# Nanobody variants against a CoA-binding domain-containing protein from Chloroflexota

Target sequence: MSKIKELVETPHTFAVVGVSQDKSKYGYELFEVLTKHGHTVMPVNPKYNNIEDCACYPSLAALPKVPDAVISAISPAAAEQLAETCADLHMPVLWMPPGTDSAEAIEVCKQKNLHAIYDICPVFVLKLPRERWTELP

Starting nanobody, numbered sequentially along the chain: QVQLQESGGGLVEAGGSLRLSCLGSGLISNFSIIGWFRQAPGKEREFVASIVSRTGRINYADSVKGRFTISRDNAKNTVYLQMSSLKPEDTAVYYCAGLDKDLNLVWGQGTQVTVSS

Predicted complex (target, then binder):
């Protein structure tokens, strides 16, 4: 079974780096979609204390538990350091959707045996109820 | 913000073909990934196909593999979905969507495809 199928078919815990309170942003969409499909999300962004009613953490190191995967919602410029941090913290999976990945970050994952997912977006693999679509900008 | 607009939907007999187009109001090369989705009456939206701009990586839902082909023509600023061997269960509103460089998720308004038996 692919790692993607494993992660999305049953409830899992995700850390999402770069979650924002701005509903037009990808990080917010990830938070919403994952939550609505029964997953637990630990948002990570030093800018916020909460996303909706969910505690938001200043860093991956501040998380109360190791997530099943870390998902990036930040720019490719930060991707290499994120991969290094995930490897140092022994995260099992780093998911870098298109637009958040870099060749450098993918190489770090390879060298450190950190499972990397790229070239597919979580929003694209999760089913969304039709009412969700009318709320998009 | 760049907008996406689908076209090419219509009524077609089972076994037939259609080509859907997704046109951007600005450069579609600015999207990191563009995909096609569909939603049948009373059902959840489902993924159909996607193409990644940087790598050209293409993904298909299992239900359409071998029958549908996604492609991109940057000169025409258009992403296509070539659908063949159409079945009644392919009947749905088809949407294109993309993630832009600023991580905004952009959806089109949809085009109806109806496959008659």
């Amino acid at each position: 079974m692919s790692k993607i199928k494993e992660l999305v078919e049953t409830p899992h815990t995700f850390a999402v780096v770069g979650v924002s309170q701005d509903k037009s942003k990808y990080g917010y969409e990830l938070f919403e979609v994952l939550t609505k499909h029964g997953h637990t999300v630990m948002p990570v962004n030093p800018k916020y204390n909460n996303i909706e009613d969910c505690a938001c953490y200043p860093s991956l190191a501040a998380l109360p538990k190791v997530p099943d995967a870390v998902i990036s919602a930040i720019s490719p410029a930060a991707a290499e350091q994120l991969a290094e941090t995930c490897a140092d913290l022994h995260m099992p999976v780093l998911w870098m959707p298109p637009g958040t990945d870099s060749a450098e970050a993918i190489e770090v994952c390879k060298q450190k045996n950190l499972h990397a997912i790229y070239d597919i977006c979580p929003v694209f693999v999760l089913k969304l109820p039709r009412e969700r679509w009318t709320e998009l900008p | 913000q760049v907008q996406l607009q689908e076209s090419g939907g219509g009524l077609v007999e089972a076994g037939g073909s259609l080509r859907l187009s997704c046109l951007g109001s600005g450069l579609i090369s600015n999207f990191s990934i563009i995909g096609w989705f569909r939603q049948a009456p009373g059902k959840e939206r489902e993924f159909v196909a996607s193409i990644v701009s940087r790598t050209g990586r293409i993904n298909y839902a299992d239900s359409v593999k071998g029958r549908f082909t996604i492609s991109r023509d940057n000169a025409k600023n258009t992403v296509y979905l070539q659908m063949s061997s159409l079945k009644p269960e392919d009947t749905a509103v088809y949407y294109c969507a993309g993630l832009d460089k600023d991580l905004n998720l952009v959806w089109g308004q949809g085009t109806q495809v109806t496959v008659s038996s």

All structures here were computed, and every binding outcome is a prediction drawn from those modelled interfaces, not a measurement.

## D102→S and L105→N

Predicted affinity fell sharply with D102→S and L105→N in CDR3. Binder D102 had made a backbone hydrogen bond to target K25, and L105 had rested against target E29. The variant could not be placed reliably, leaving neither swap individually accountable. The starting design remained the baseline.

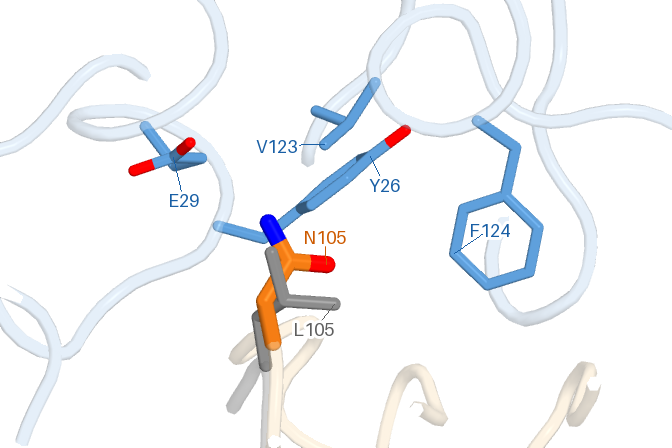
L105→N overlaid on the earlier pose near target Y26, E29, V123 and F124, with the old side chain gray, the new one orange and target residues blue. Throughout, dashed lines are the polar contacts of just the one model drawn; the description keeps to bonds found in a majority of the models.

## R54→Y, T55→S and L103→F

R54→Y and T55→S in CDR2, with L103→F in CDR3, were expected to give a much weaker binder. R54 had formed a salt bridge with target D101, T55 had hydrogen-bonded to target D119, and L103 had nestled against target A73, I74 and T100. Lost charge pairing or crowding by phenylalanine might have been responsible, but no dependable pose emerged to tell.

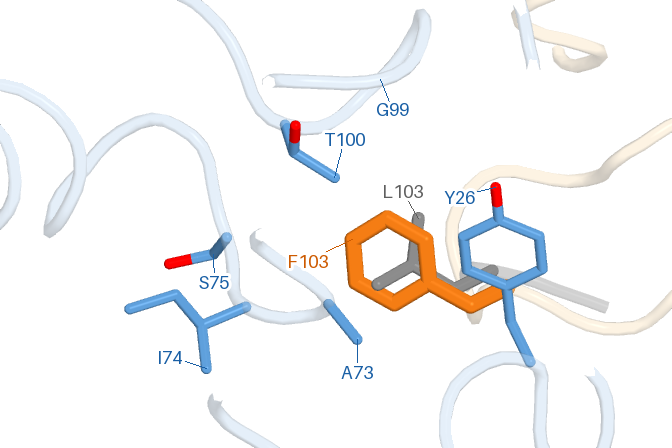
L103→F beside target Y26, A73, I74 and T100.

## N104→Y

The CDR3 swap N104→Y improved predicted binding. Asparagine had only grazed target S24 and K25, whereas the broad tyrosine ring lay against both. Binder L105 gained a backbone hydrogen bond with S24, and binder F47 and R57 reached target K127 and I120 respectively, although L103 lost touch with target T100. Better coverage of the S24–K25 loop probably helped seat CDR3. This variant became the baseline.

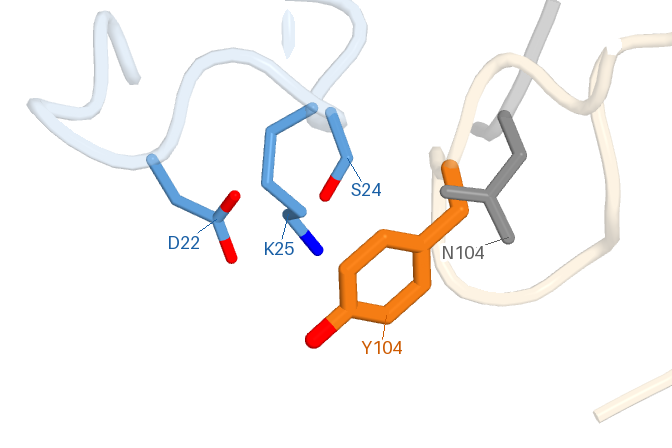
N104→Y beside target D22, S24 and K25.

## Y104→D

With Y104→D, predicted affinity fell steeply. Aspartate formed a salt bridge with target K25 but gave up the packing on S24. The backbone bond from binder L105 to S24 and the contact from F47 to target K127 also disappeared, while L103 regained target T100. Charge pairing on this loop apparently could not replace the ring's coverage, so Y104 stayed.

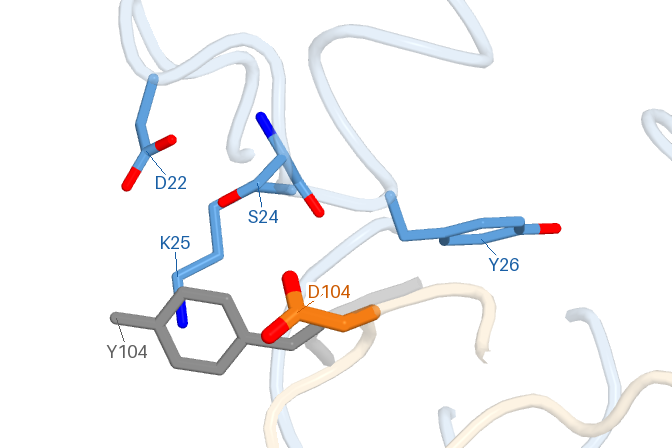
Y104→D beside target D22, S24, K25 and Y26.

## D102→E, L103→N and L105→I

The variant carrying D102→E, L103→N and L105→I was predicted to bind far more weakly. These CDR3 positions had made backbone hydrogen bonds to target K25, Y26 and S24 respectively, and the leucines had touched target I74 and E29. Changing side-chain length, polarity and branching together may have unsettled that arrangement, though the pose was too uncertain to show how.

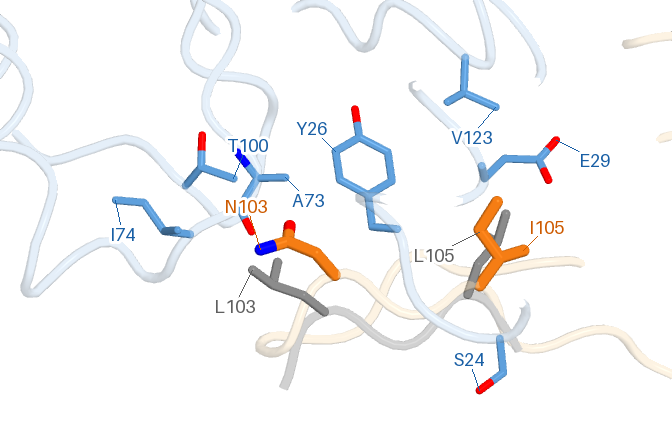
L103→N and L105→I overlaid on the earlier pose near target S24, Y26, E29 and I74.

## L99→V and L105→F

Predicted affinity rose with L99→V and L105→F in CDR3. Valine preserved leucine's contact with target Y26. Phenylalanine kept the backbone bond to target S24 and the packing on E29, and extended to Y26, V123 and F124, a largely hydrophobic patch suited to an aromatic ring. Binder S32 lost its hydrogen bond to the backbone of target P98. The wider packing was a plausible explanation, but the swaps were not separated, and both entered the baseline.

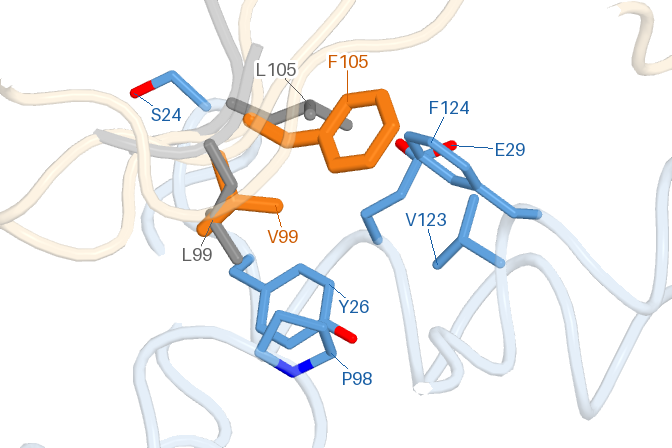
L105→F and L99→V among target Y26, E29, V123 and F124.

## R57→N, L103→S and Y104→W

Combining R57→N in CDR2 with L103→S and Y104→W in CDR3 greatly reduced predicted binding. R57 had lain along target D119 and I120, L103 against Y26 and I74, and Y104 over S24 and K25. Shorter polar residues at 57 and 103 could have sacrificed packing. With no trustworthy pose, tryptophan's own effect remained unknown.

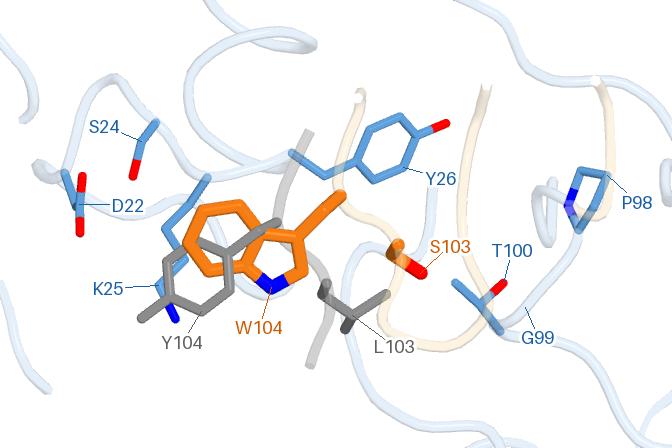
L103→S and Y104→W near target S24, K25, Y26 and T100.

## V52→Y

V52→Y in CDR2 was expected to make a weaker binder. Valine had touched target P98; tyrosine kept that contact, added D119 and I120, and hydrogen-bonded to the backbone of C121. Binder S32 recovered its bond to P98, while I33 lost its packing there. The added contacts did not explain the decline, although a bulky ring may have disturbed the fit around the proline. V52 was retained.

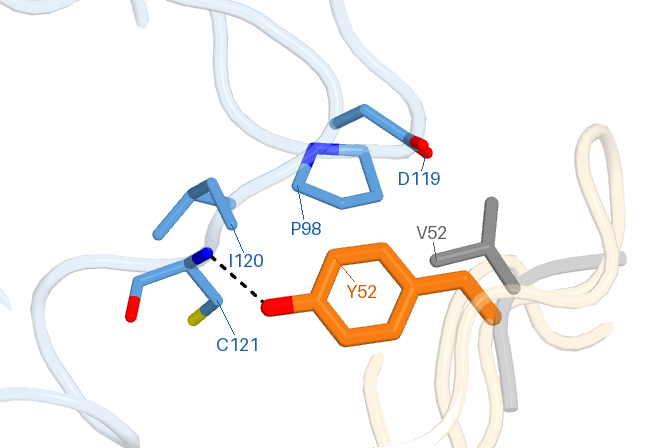
V52→Y beside target P98, D119, I120 and C121.

## V52→M and D102→L

Predicted binding was heavily reduced by V52→M in CDR2 and D102→L in CDR3. The original residues had supplied packing on target P98 and a backbone hydrogen bond to target K25. Methionine might have been too long, or leucine poorly suited to a spot beside lysine, but the model found no convincing placement to distinguish these possibilities.

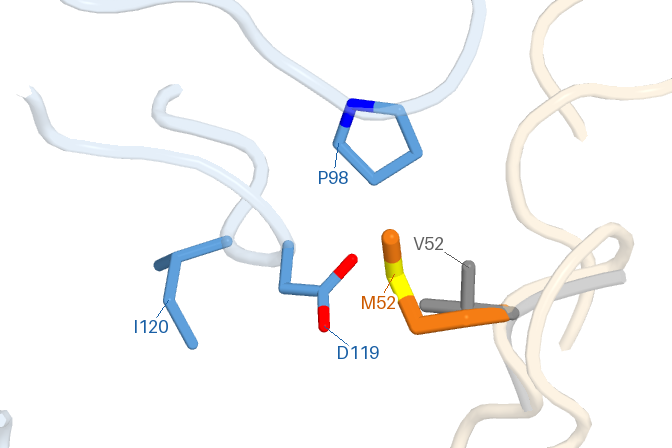
V52→M overlaid on the earlier pose near target P98, D119 and I120.

## F105→Y

After F105→Y, the nanobody was predicted to bind much more weakly. Tyrosine retained the backbone bond to target S24 and the contacts with E29, V123 and F124, but no longer packed against Y26. Binder S32 regained its bond to target P98. The contact changes were modest for so large a drop; perhaps the added hydroxyl was costly to bury in this patch. F105 stayed in the baseline.

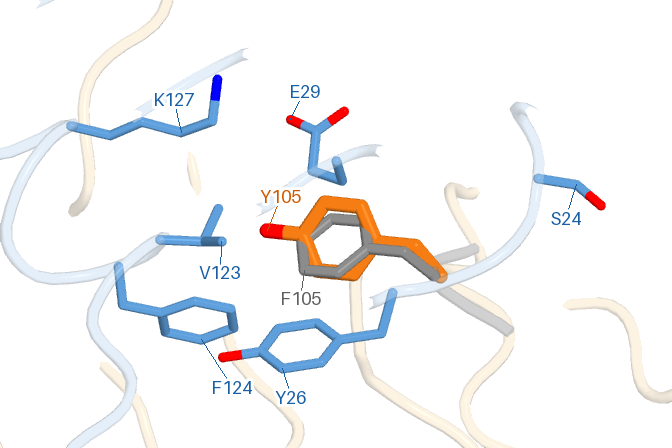
F105→Y among target Y26, E29, V123 and F124.

## S32→A, T55→S and D100→T

Together, S32→A in CDR1, T55→S in CDR2 and D100→T in CDR3 were expected to produce a stronger binder. Alanine still rested on target P98, and serine kept the hydrogen bond to target D119 without threonine's packing. Binder position 100 made no steady target contact before or after, but L103 now also touched target G99 and T100. CDR3 may have settled more snugly, though no single swap could be credited. All three were carried forward.

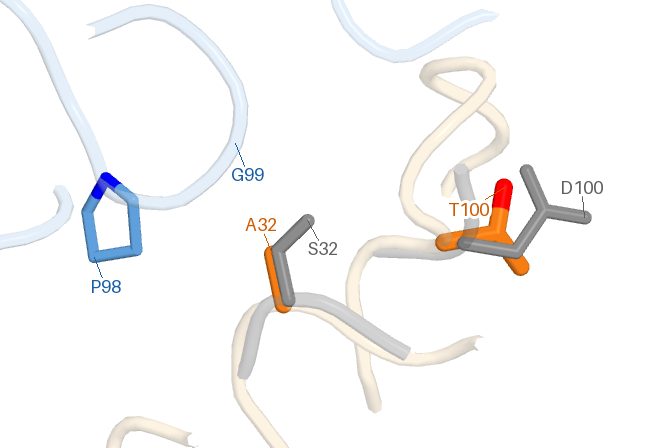
Binder swaps S32→A and D100→T, shown with target P98 and G99.

## A32→S, R57→I and F105→L

A32→S, R57→I and F105→L brought a large fall in predicted affinity. Serine maintained the contact with target P98, while isoleucine touched target D119 instead of I120 and P137. Leucine kept the bond to target S24 and the contact with E29 but lost Y26, V123 and F124. Binder L103 also slipped away from target Y26 and G99. The thinner packing was a likely cause, with the swaps' separate shares unresolved.

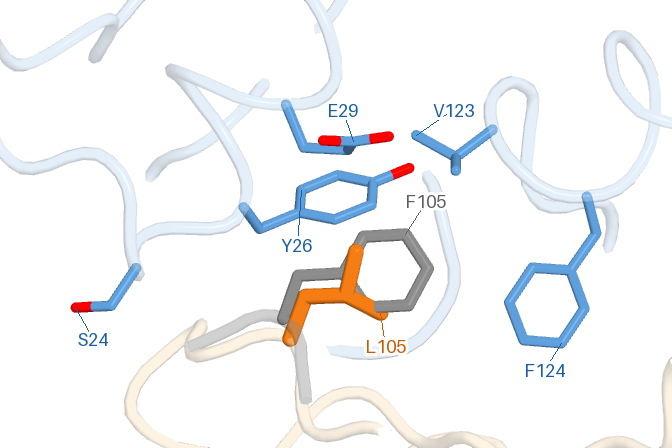
F105→L among target Y26, E29, V123 and F124.

## S55→N, A97→V and V99→K

With S55→N in CDR2 and A97→V and V99→K in CDR3, a far weaker binder was expected. S55 had hydrogen-bonded to target D119, A97 had just brushed target F124, and V99 had leaned on target Y26. Extra bulk or a buried lysine charge could have interfered, but no reliable complex was available to check.

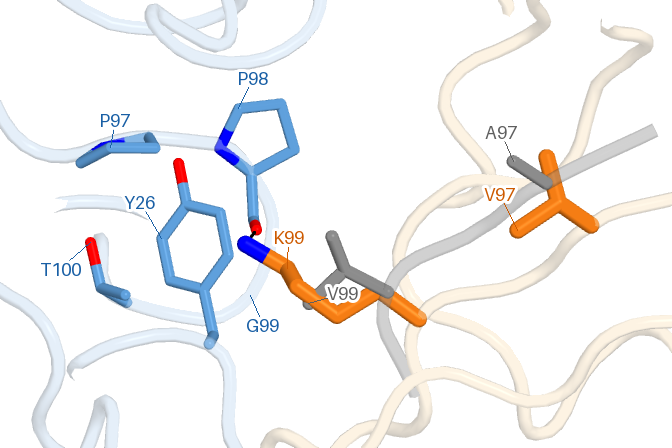
V99→K and A97→V near target Y26, P97 and P98.

## R57→E, V99→A and F105→E

Predicted affinity fell markedly for R57→E, V99→A and F105→E, and the binding position became uncertain. R57 had contacted target I120 and P137, while V99 and F105 had both pressed on target Y26. The glutamates would have put negative charge near target D119 and E29, and alanine offered less hydrophobic surface. Any of these might have contributed.

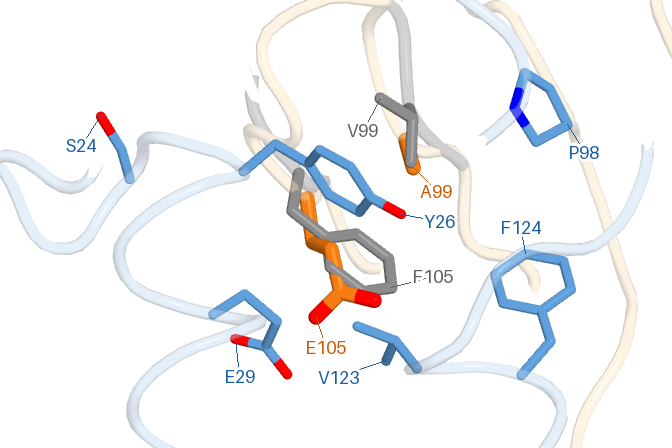
F105→E and V99→A overlaid on the earlier pose near target Y26, E29, V123 and F124.

## G35→S, S55→G and L103→P

G35→S in CDR1, S55→G in CDR2 and L103→P in CDR3 left predicted binding severely reduced. G35 had sat at the edge of target F124, S55 had bonded to target D119, and L103 had shared a backbone hydrogen bond with target Y26. Glycine lacks serine's hydroxyl and proline has no backbone NH to donate, so both bonds were at risk. Without a credible pose, the cause stayed open.

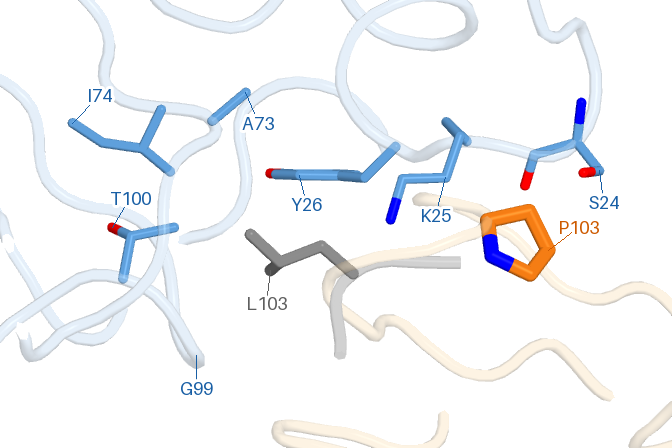
L103→P overlaid on the earlier pose near target Y26, I74, G99 and T100.

## The resulting design and the target's preferences

The best design carried S32→A, T55→S, L99→V, D100→T, N104→Y and L105→F. It had a confidently modelled interface and was predicted to bind far more tightly than the starting nanobody.

Final sequence: QVQLQESGGGLVEAGGSLRLSCLGSGLISNFAIIGWFRQAPGKEREFVASIVSRSGRINYADSVKGRFTISRDNAKNTVYLQMSSLKPEDTAVYYCAGVTKDLYFVWGQGTQVTVSS

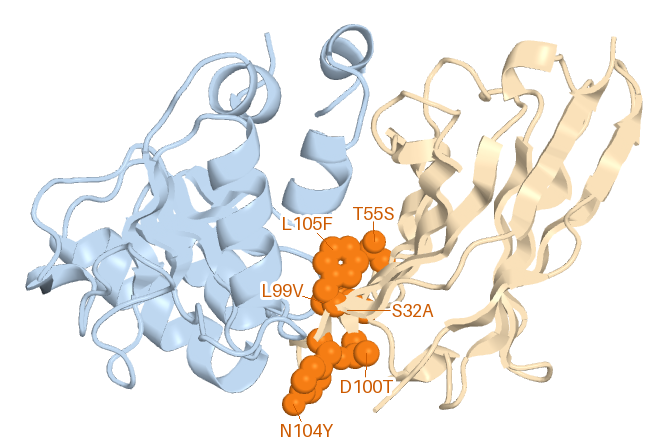
The whole final complex, with the target pale blue, the binder pale orange and side chains that differ from the start as orange spheres.

The predictions favored a CDR3 whose positions 102, 103 and 105 made backbone hydrogen bonds along target S24–Y26. Its preferred side chains were tyrosine at 104 over target S24 and K25, and phenylalanine at 105 against target Y26, E29, V123 and F124. Binder V99 and L103 added aliphatic packing around Y26. D102 and L103 were only ever replaced alongside other swaps, so their necessity was not established.

Elsewhere, the favored design held target P98 with compact nonpolar A32, I33 and V52, and covered target F124 with I33, S50 and framework F37 and F47. A small hydroxyl residue at 55 bonded to target D119, and the long R57 reached target I120 and P137.

The clearest swaps to avoid were aspartate at 104, tyrosine at 105 and, less severely, tyrosine at 52. Overall, the predictions favored close packing around intact backbone bonds, and an extra salt bridge or hydrogen bond did not by itself make a better design.